# Substitutions in a minibinder against a DUF5063 protein

The target is a DUF5063 domain-containing protein from Chitinophagaceae.

Target sequence: MSKIIATNEFTSFIDAARKYCSFVETYEAETPRTFILLSQNHLLSLYNLGNCMILMEEKSDKKFDVKLDELEFQKSLHFIADRLWDYRYYWYVFDPTAKKKDTDIVYGDLYEDLGAIYKYLKQSLLLYGLKSSDAKQNAVWDFKWNFDTHWSGHCANAICAIHYFLQKGR

Starting binder: MKSVFFELPDNLLLSIAVNDEDPDEVQVRISIYRVNKDDVFALPEILTQITFDPEQTRELAKVLK

The two are predicted to dock like this:
């Protein structure tokens, strides 16, 4: 009870996070339309499983350094843009739940959406891969916190934008 | 669809991407990105991006043969 227990919800989310990051890092052989379709499937899984997680324990105050191949990470981010081709910019309303006078039409960018999600998930997966139980505790906390506060909006916006891109058929 | 990256001096990456979804309308896109050395998790800055339409792509292919 005093330690974060790996639940089915966290294990399922971590598996989905690994699949998404592997998908982003494997960057050949697809058309832009196929890429956004496959991206949407990943985002739907991540969004559903992200909602199933519960933030129940505090982070350890210990700090951890993760090893990242910076060049390969940057190449993966650039390949998102290449694979998207022209499927990037879209309009959305922010905040769609506010009064009409307090909402704006704004630009979204699928590159930013997919890239931000990749960044947060990759950081947390690297932390989770460390041997320290405190590092794993912090990663589990980060998975839910980052979903709730940083990238769930990117995920929802991207799913919606891809829906409309796919409907146009051109 | 295929892409290659080339490392350039001064934290630059050159990308060449080929969109061959329609084999009669193949396009090449050339991009230069600047990597942010101070924040590895920042999205790379796109400094320039040039898309060749299908006719320009065919002319480029003639030069490269």
């Amino acid at each position: 009870m005093s330690k974060i227990i790996a639940t089915n919800e966290f294990t399922s989310f971590i598996d989905a996070a690994r699949k998404y990051c592997s998908f982003v890092e494997t960057y050949e052989a697809e058309t832009p339309r196929t890429f956004i379709l496959l991206s949407q499937n990943h985002l739907l899984s991540l969004y559903n499983l992200g909602n199933c997680m519960i933030l129940m324990e505090e982070k350890s105050d210990k700090k951890f350094d993760v090893k990242l191949d910076e060049l390969e990470f940057q190449k993966s981010l650039h390949f998102i843009a290449d694979r998207l081709w022209d499927y990037r910019y879209y309009w959305y309303v922010f905040d769609p739940t506010a009064k009409k006078k307090d909402t704006d039409i704004v630009y979204g960018d699928l590159y930013e959406d997919l890239g931000a999600i990749y960044k947060y998930l990759k950081q947390s997966l690297l932390l989770y891969g460390l041997k320290s139980s405190d590092a794993k505790q912090n990663a589990v906390w980060d998975f839910k916190w980052n979903f709730d506060t940083h990238w769930s909006g990117h995920c929802a916006n991207a799913i919606c934008a891809i829906h409309y891109f796919l409907q146009k058929g051109r | 669809m295929k892409s290659v990256f080339f490392e350039l001096p001064d934290n630059l990456l050159l990308s060449i991407a080929v969109n061959d979804e329609d084999p009669d309308e193949v396009q090449v896109r050339i991009s230069i990105y600047r990597v942010n050395k101070d924040d590895v998790f920042a999205l790379p800055e796109i400094l320039t991006q040039i898309t060749f339409d299908p006719e320009q792509t065919r002319e480029l292919a003639k030069v490269l043969k």

All structures and changes in binding described here are computational predictions, and none has been checked by experiment.

## Step 1: R29E

R29E, on the binder's third strand, is predicted to destabilize the complex severely. Arg29 lies against target Trp85, hydrogen-bonds to its backbone and forms a salt bridge with target Asp86. With glutamate, the binder cannot be placed reliably. The likely reason is that a carboxylate cannot donate that hydrogen bond and would repel Asp86. The starting design remains the incumbent.

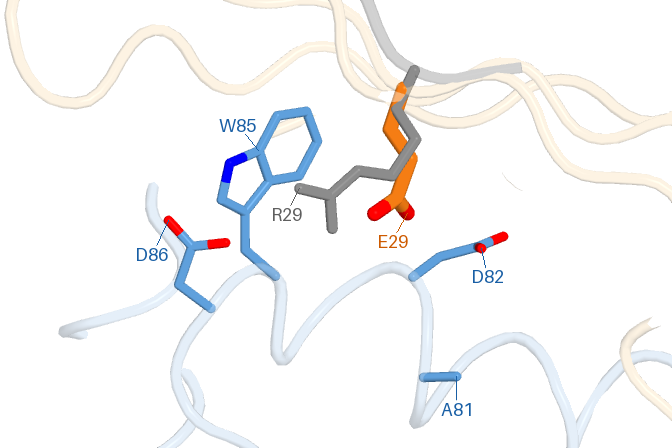
R29E beside target Trp85 and Asp86, with the old side chain gray, the new one orange and target residues blue. Only one of the repeated predictions is pictured each time, with dashes for its possible hydrogen bonds; the text goes by what most predictions agree on, which may be fewer bonds.

## Step 2: S3D, E7K and A17G

With S3D, E7K and A17G together, predicted binding is reduced, and the set is dropped. In the incumbent, first-strand Ser3 and Glu7 rest on target Phe79 and Leu71 respectively, while second-strand Ala17 meets target Asp82. The variant has no dependable bound structure to inspect. Glycine may loosen the strand, or the altered charges may fit poorly, but the effects cannot be separated.

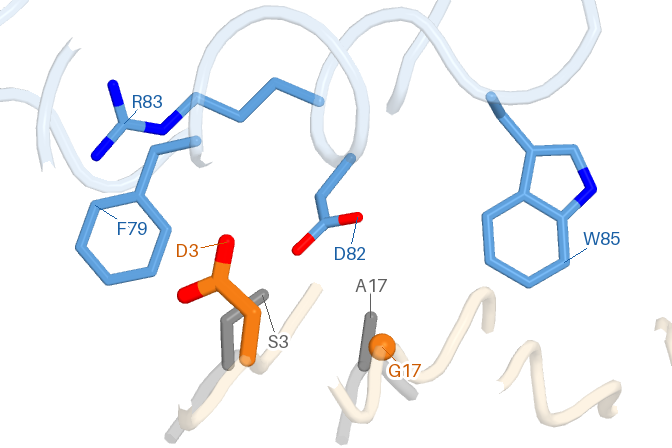
S3D and A17G with target Phe79, Asp82, Arg83 and Trp85.

## Step 3: F41M

F41M, in the loop after the binder's third strand, leaves predicted binding essentially unchanged. Methionine reaches the same target residues as the ring: Leu68, Phe73, Lys119 and Gln123. Neighboring binder Val40 loses touch with Leu68, but a flexible hydrophobic side chain seems an adequate replacement here. Without a gain, Phe41 stays.

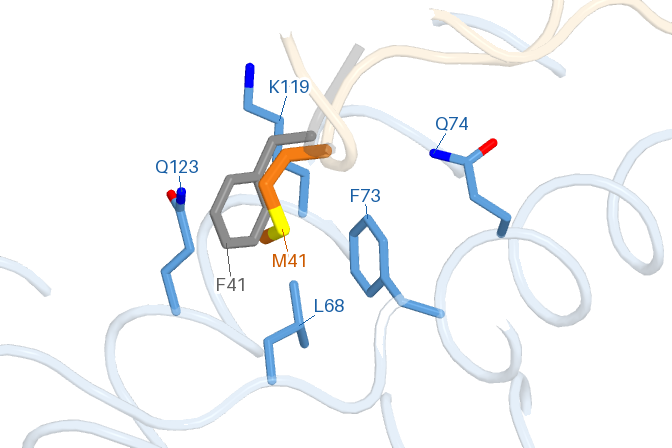
F41M among target Leu68, Phe73, Lys119 and Gln123.

## Step 4: F5A, E21Q and A42V

The combination of F5A, E21Q and A42V is computed to be about neutral and is not kept. On the first strand, Phe5 covers target Lys75, His78 and Phe79, whereas alanine only grazes the latter two. In the binder's loops, Gln21 still meets target Thr31, and Val42 loses the backbone hydrogen bond that Ala42 makes to target Gln74.

New packing may compensate, as binder Tyr33 reaches target Ala81 and binder Val40 reaches target Phe73 and Gln74. In this combination, at least, the ring at position 5 appears dispensable.

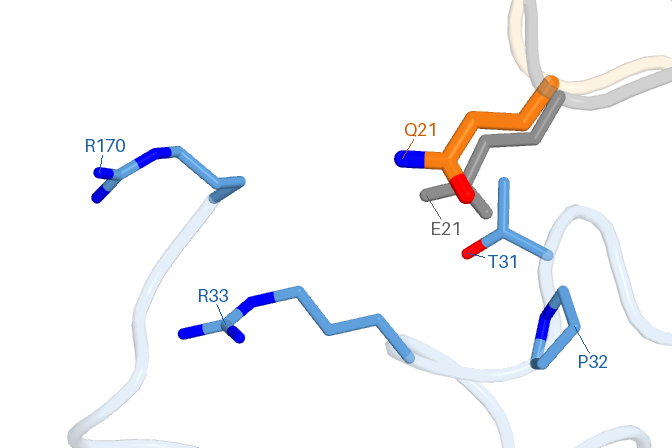
E21Q near target Thr31, Pro32 and Arg33.

## Step 5: S3V, E21D and R29K

Introducing S3V, E21D and R29K greatly reduces predicted binding, so the incumbent stands. The original residues engage target Phe79, Thr31 and the Trp85–Asp86 pair respectively, and the variant finds no convincing orientation.

Suspicion falls on position 29, given step 1. Lysine keeps the charge but lacks arginine's flat guanidinium group, which can lie on an aromatic ring while donating hydrogen bonds. The other two substitutions could also contribute.

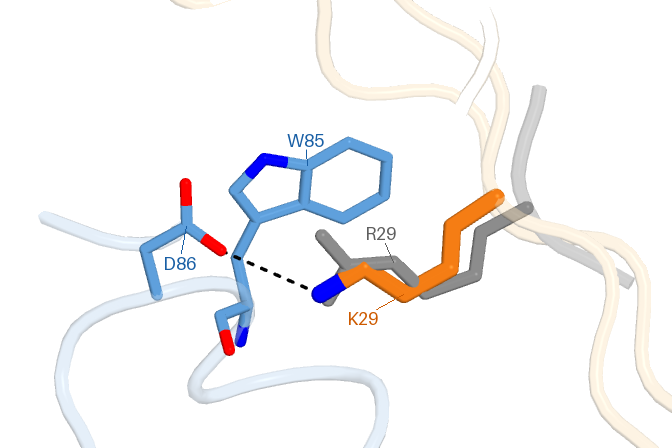
R29K next to target Trp85 and Asp86.

## Step 6: E21S

Predicted binding is effectively unchanged by E21S. Serine in this binder loop sits against target Thr31, as glutamate and glutamine do, which suggests that the contact needs neither charge nor length. Glu21 is retained.

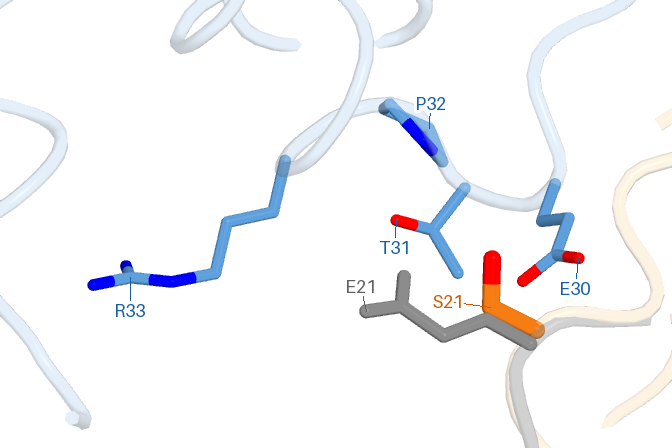
E21S alongside target Glu30, Thr31, Pro32 and Arg33.

## Step 7: T51D

T51D, on the binder's fourth strand, makes no appreciable difference to predicted binding and is set aside. Thr51 only brushes target Trp85, and aspartate has no lasting contact. Binder Met1 also slips off target Arg83. Neither lost contact seems to contribute much.

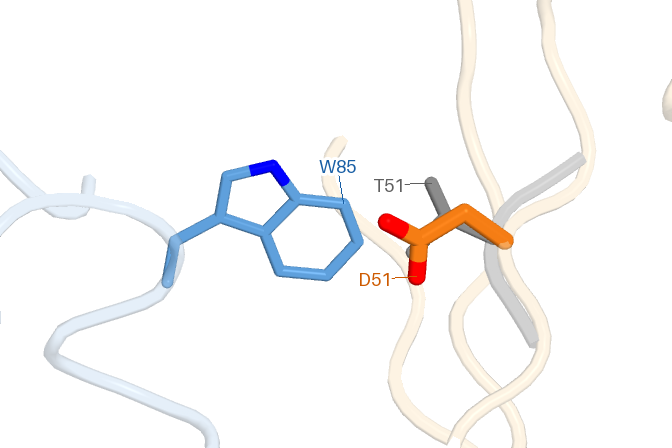
T51D and target Trp85.

## Step 8: Y33F

Y33F, on the binder's third strand, is predicted to stabilize the complex substantially. Tyr33 leans on target His78 and hydrogen-bonds to target Asp82. Phenylalanine keeps the ring contact and gives up the bond. Nearby, binder Leu13 gains target Lys75 and binder Ile46 gains His78, while binder Leu43 leaves target Leu77.

A hydrogen bond at an interface has to repay the cost of stripping water from its partners. This one may not, or removing the hydroxyl may let the sheet settle better against the target helix. Either way, the substitution is made alone and accounts for the gain. The Phe33 design becomes the incumbent.

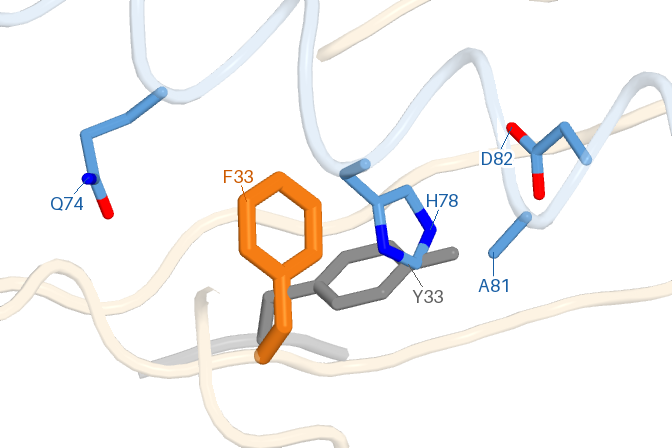
Y33F with target Gln74, His78, Ala81 and Asp82.

## Step 9: D39T

The loop substitution D39T is computed to be unfavorable, and Asp39 stays. Neither side chain holds on to the target, so direct contacts do not explain the result. Binder Phe41 does lose target Leu68 and Phe73, however. Aspartate often supports turns, and here it may help shape the loop that presents the ring.

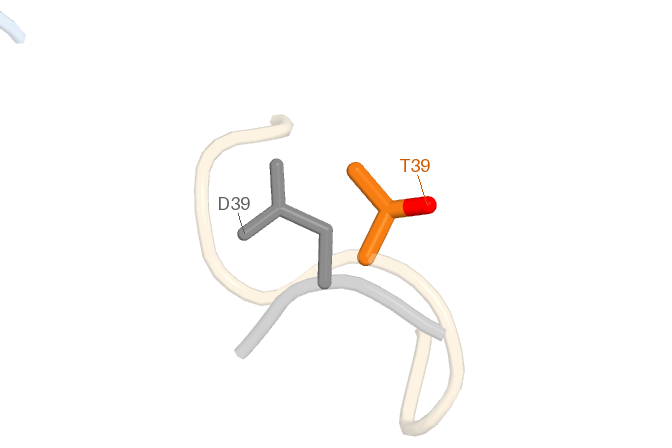
D39T, with no target residue close enough to draw.

## Step 10: R34N, V40Q and F41V

R34N, V40Q and F41V together are predicted to destabilize the complex markedly and are discarded. Binder Arg34 only skims target Gln74, and asparagine makes no persistent contact.

The larger rearrangement is in the loop. Position 40 leaves target Leu68 and Glu70 to hydrogen-bond with target Lys119 and Gln123. Val41 meets target Tyr120 instead of phenylalanine's partners, and binder Ala42 loses its backbone bond to Gln74. Valine may be too short to anchor the loop, though it cannot be blamed alone.

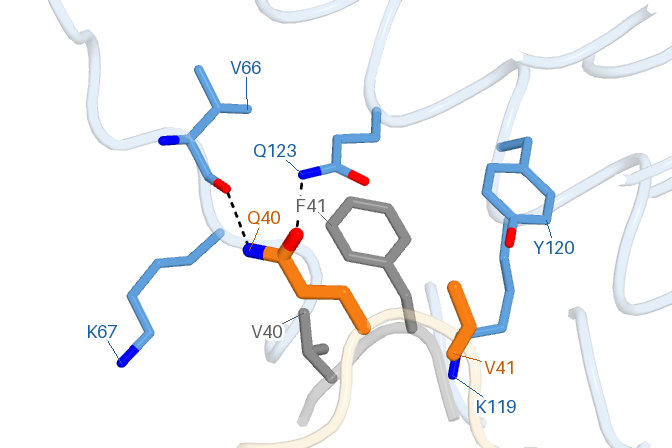
V40Q and F41V near target Lys119, Tyr120 and Gln123, with the old binder superimposed on the new pose.

## Step 11: F5S, L13W and F41W

With F5S, L13W and F41W, predicted binding is improved. Ser5 gives up target Lys75 but stays against His78 and Phe79, adding a hydrogen bond to the histidine. On the second strand, Trp13 keeps target Leu71 and exchanges Lys75 for His78. Trp41 retains all of phenylalanine's partners and extends to target Lys122. Its broad indole plausibly suits a patch of hydrophobic residues and lysine methylenes.

Elsewhere, binder Phe33 gains target Ala81. Binder Pro44 shifts from target Gln74 to His78, which binder Ile46 releases, and makes a backbone hydrogen bond to target Tyr111. No single substitution can be credited, and all three pass into the new incumbent.

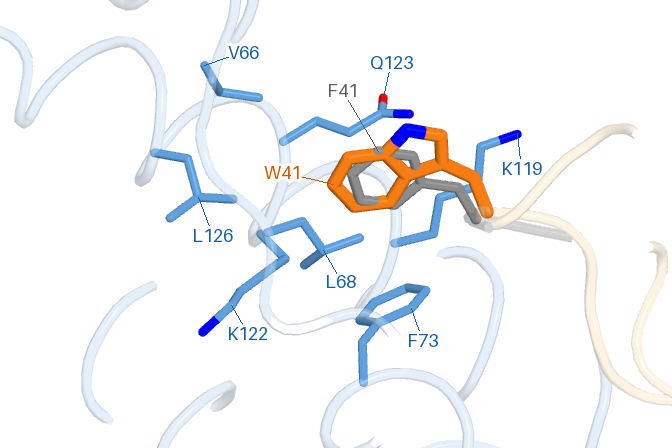
F41W among target Leu68, Phe73, Lys119, Lys122 and Gln123.

## Step 12: V63A

V63A, in the binder's helix, is computed to be roughly neutral. Neither valine nor alanine engages the target steadily, so there is little at the interface to gain or lose. Val63 remains.

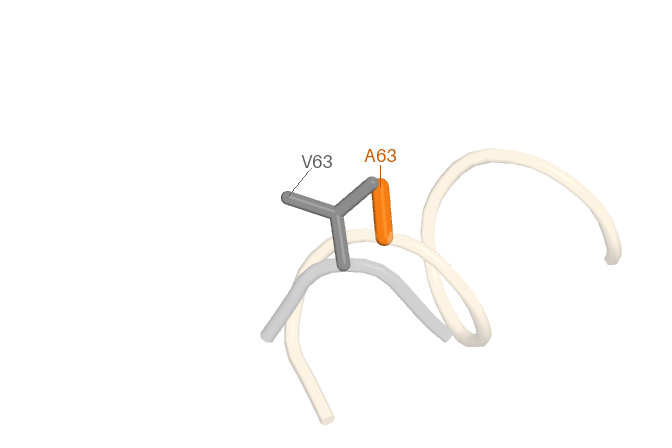
V63A, with no target residue within drawing range.

## Step 13: V4T

After V4T, on the binder's first strand, predicted binding is about the same, and the incumbent is kept. Both side chains are beta-branched, as suits a strand, and both make only glancing contact with target Phe79. Binder Phe33 picks up target Tyr111 while binder Pro44 loses target His78, with no evident net effect.

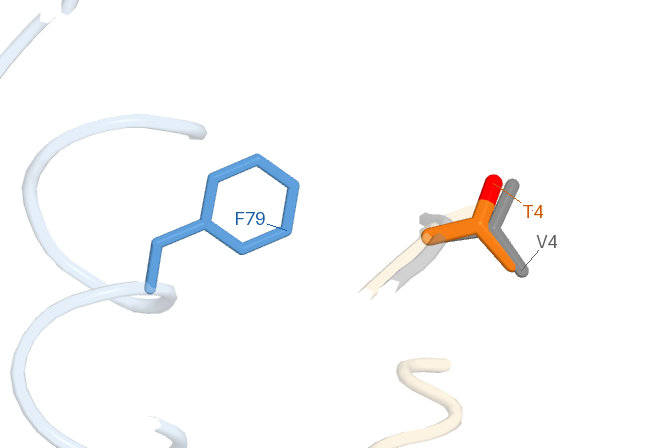
V4T beside target Phe79.

## Step 14: V4T, V40P and Q49E

Combining V4T with V40P and Q49E leaves predicted binding largely unchanged, and none is adopted. Thr4 again grazes target Phe79, Pro40 keeps target Glu70 but not Leu68, and fourth-strand Glu49 just reaches target Arg88. That charge pairing is probably too peripheral to help much. Binder Ser5 loses its hold on target His78, hydrogen bond included, which argues against that bond being essential.

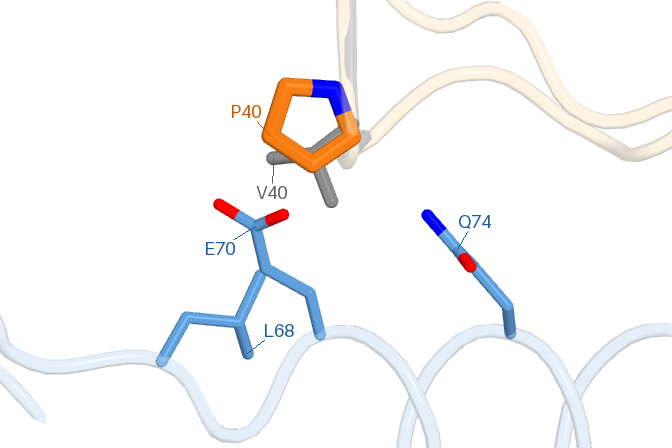
V40P with target Leu68, Glu70 and Gln74.

## Step 15: K2R, V40F and W41D

K2R, V40F and W41D are computed to be strongly unfavorable as a set and are rejected. Arg2 lacks the backbone hydrogen bond from binder Lys2 to target Tyr27. Asp41 keeps only a faint contact with target Lys119, while Phe40 moves from target Leu68 and Glu70 over to Lys119 and Gln123.

As in step 10, the loop shifts when position 41 becomes small and position 40 changes with it. Losing the indole seems the likeliest cause, since a short carboxylate cannot cover a nonpolar patch even with lysines nearby, but that substitution is not isolated.

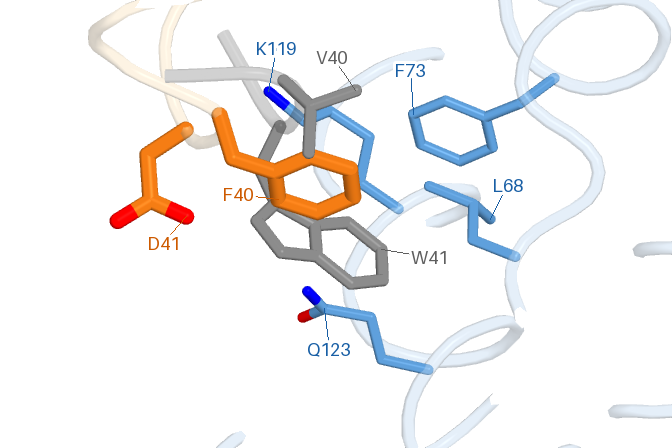
W41D and V40F near target Leu68, Phe73, Lys119 and Gln123, with the old binder superimposed on the new pose.

## Step 16: M1L

M1L, at the binder's N terminus, is predicted neither to stabilize nor to destabilize the complex appreciably. Leucine preserves the backbone hydrogen bonds to target Tyr27 and Glu30 and still nestles against Pro32, Arg83 and Trp85, trading its packing against Glu30 for Asp82. Backbone bonding and hydrophobic bulk seem to suffice here. Met1 stays.

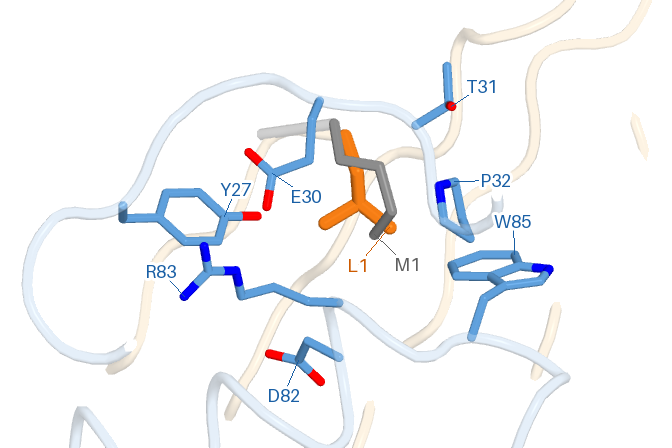
M1L amid target Tyr27, Glu30, Pro32, Asp82, Arg83 and Trp85.

## The final design: F5S, L13W, Y33F and F41W

The best design overall is the incumbent from step 11, which also carries Y33F from step 8. Its predicted binding is greatly improved over the start, and its interface is modelled with confidence.

Final binder: MKSVSFELPDNLWLSIAVNDEDPDEVQVRISIFRVNKDDVWALPEILTQITFDPEQTRELAKVLK

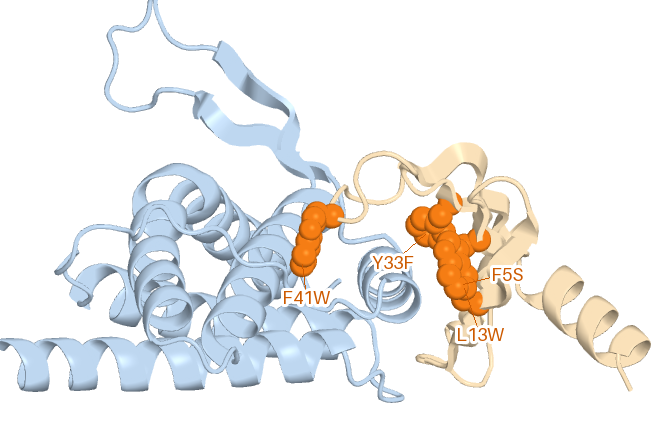
The final complex, with the target pale blue, the binder pale orange and the side chains changed by F5S, L13W, Y33F and F41W as orange spheres.

## What this target wants from a binder

The predictions favor a sheet laid along the target helix that carries His78 and Asp82, with an anchor on either side. One anchor is binder Arg29, against target Trp85 and Asp86. The other is a large hydrophobic residue at binder position 41, between target Leu68, Phe73, Lys119 and Gln123. Phenylalanine and methionine perform alike there, and tryptophan belongs to the best combination.

Between the anchors, the clearest preference is for phenylalanine over tyrosine at binder position 33, against target His78. Binder Ser5 and Trp13 fit beside that histidine too, although their benefit is seen only together with Trp41. At the edges, position 1 accepts methionine or leucine, and the substitutions tried singly at positions 4, 21, 51 and 63 make little difference.

The predictions argue against an acidic residue at binder position 29 and against threonine in place of Asp39, even though Asp39 has no stable contact with the target. Lysine at 29 and small or acidic residues at 41 are also best avoided, though that evidence comes only from combined substitutions.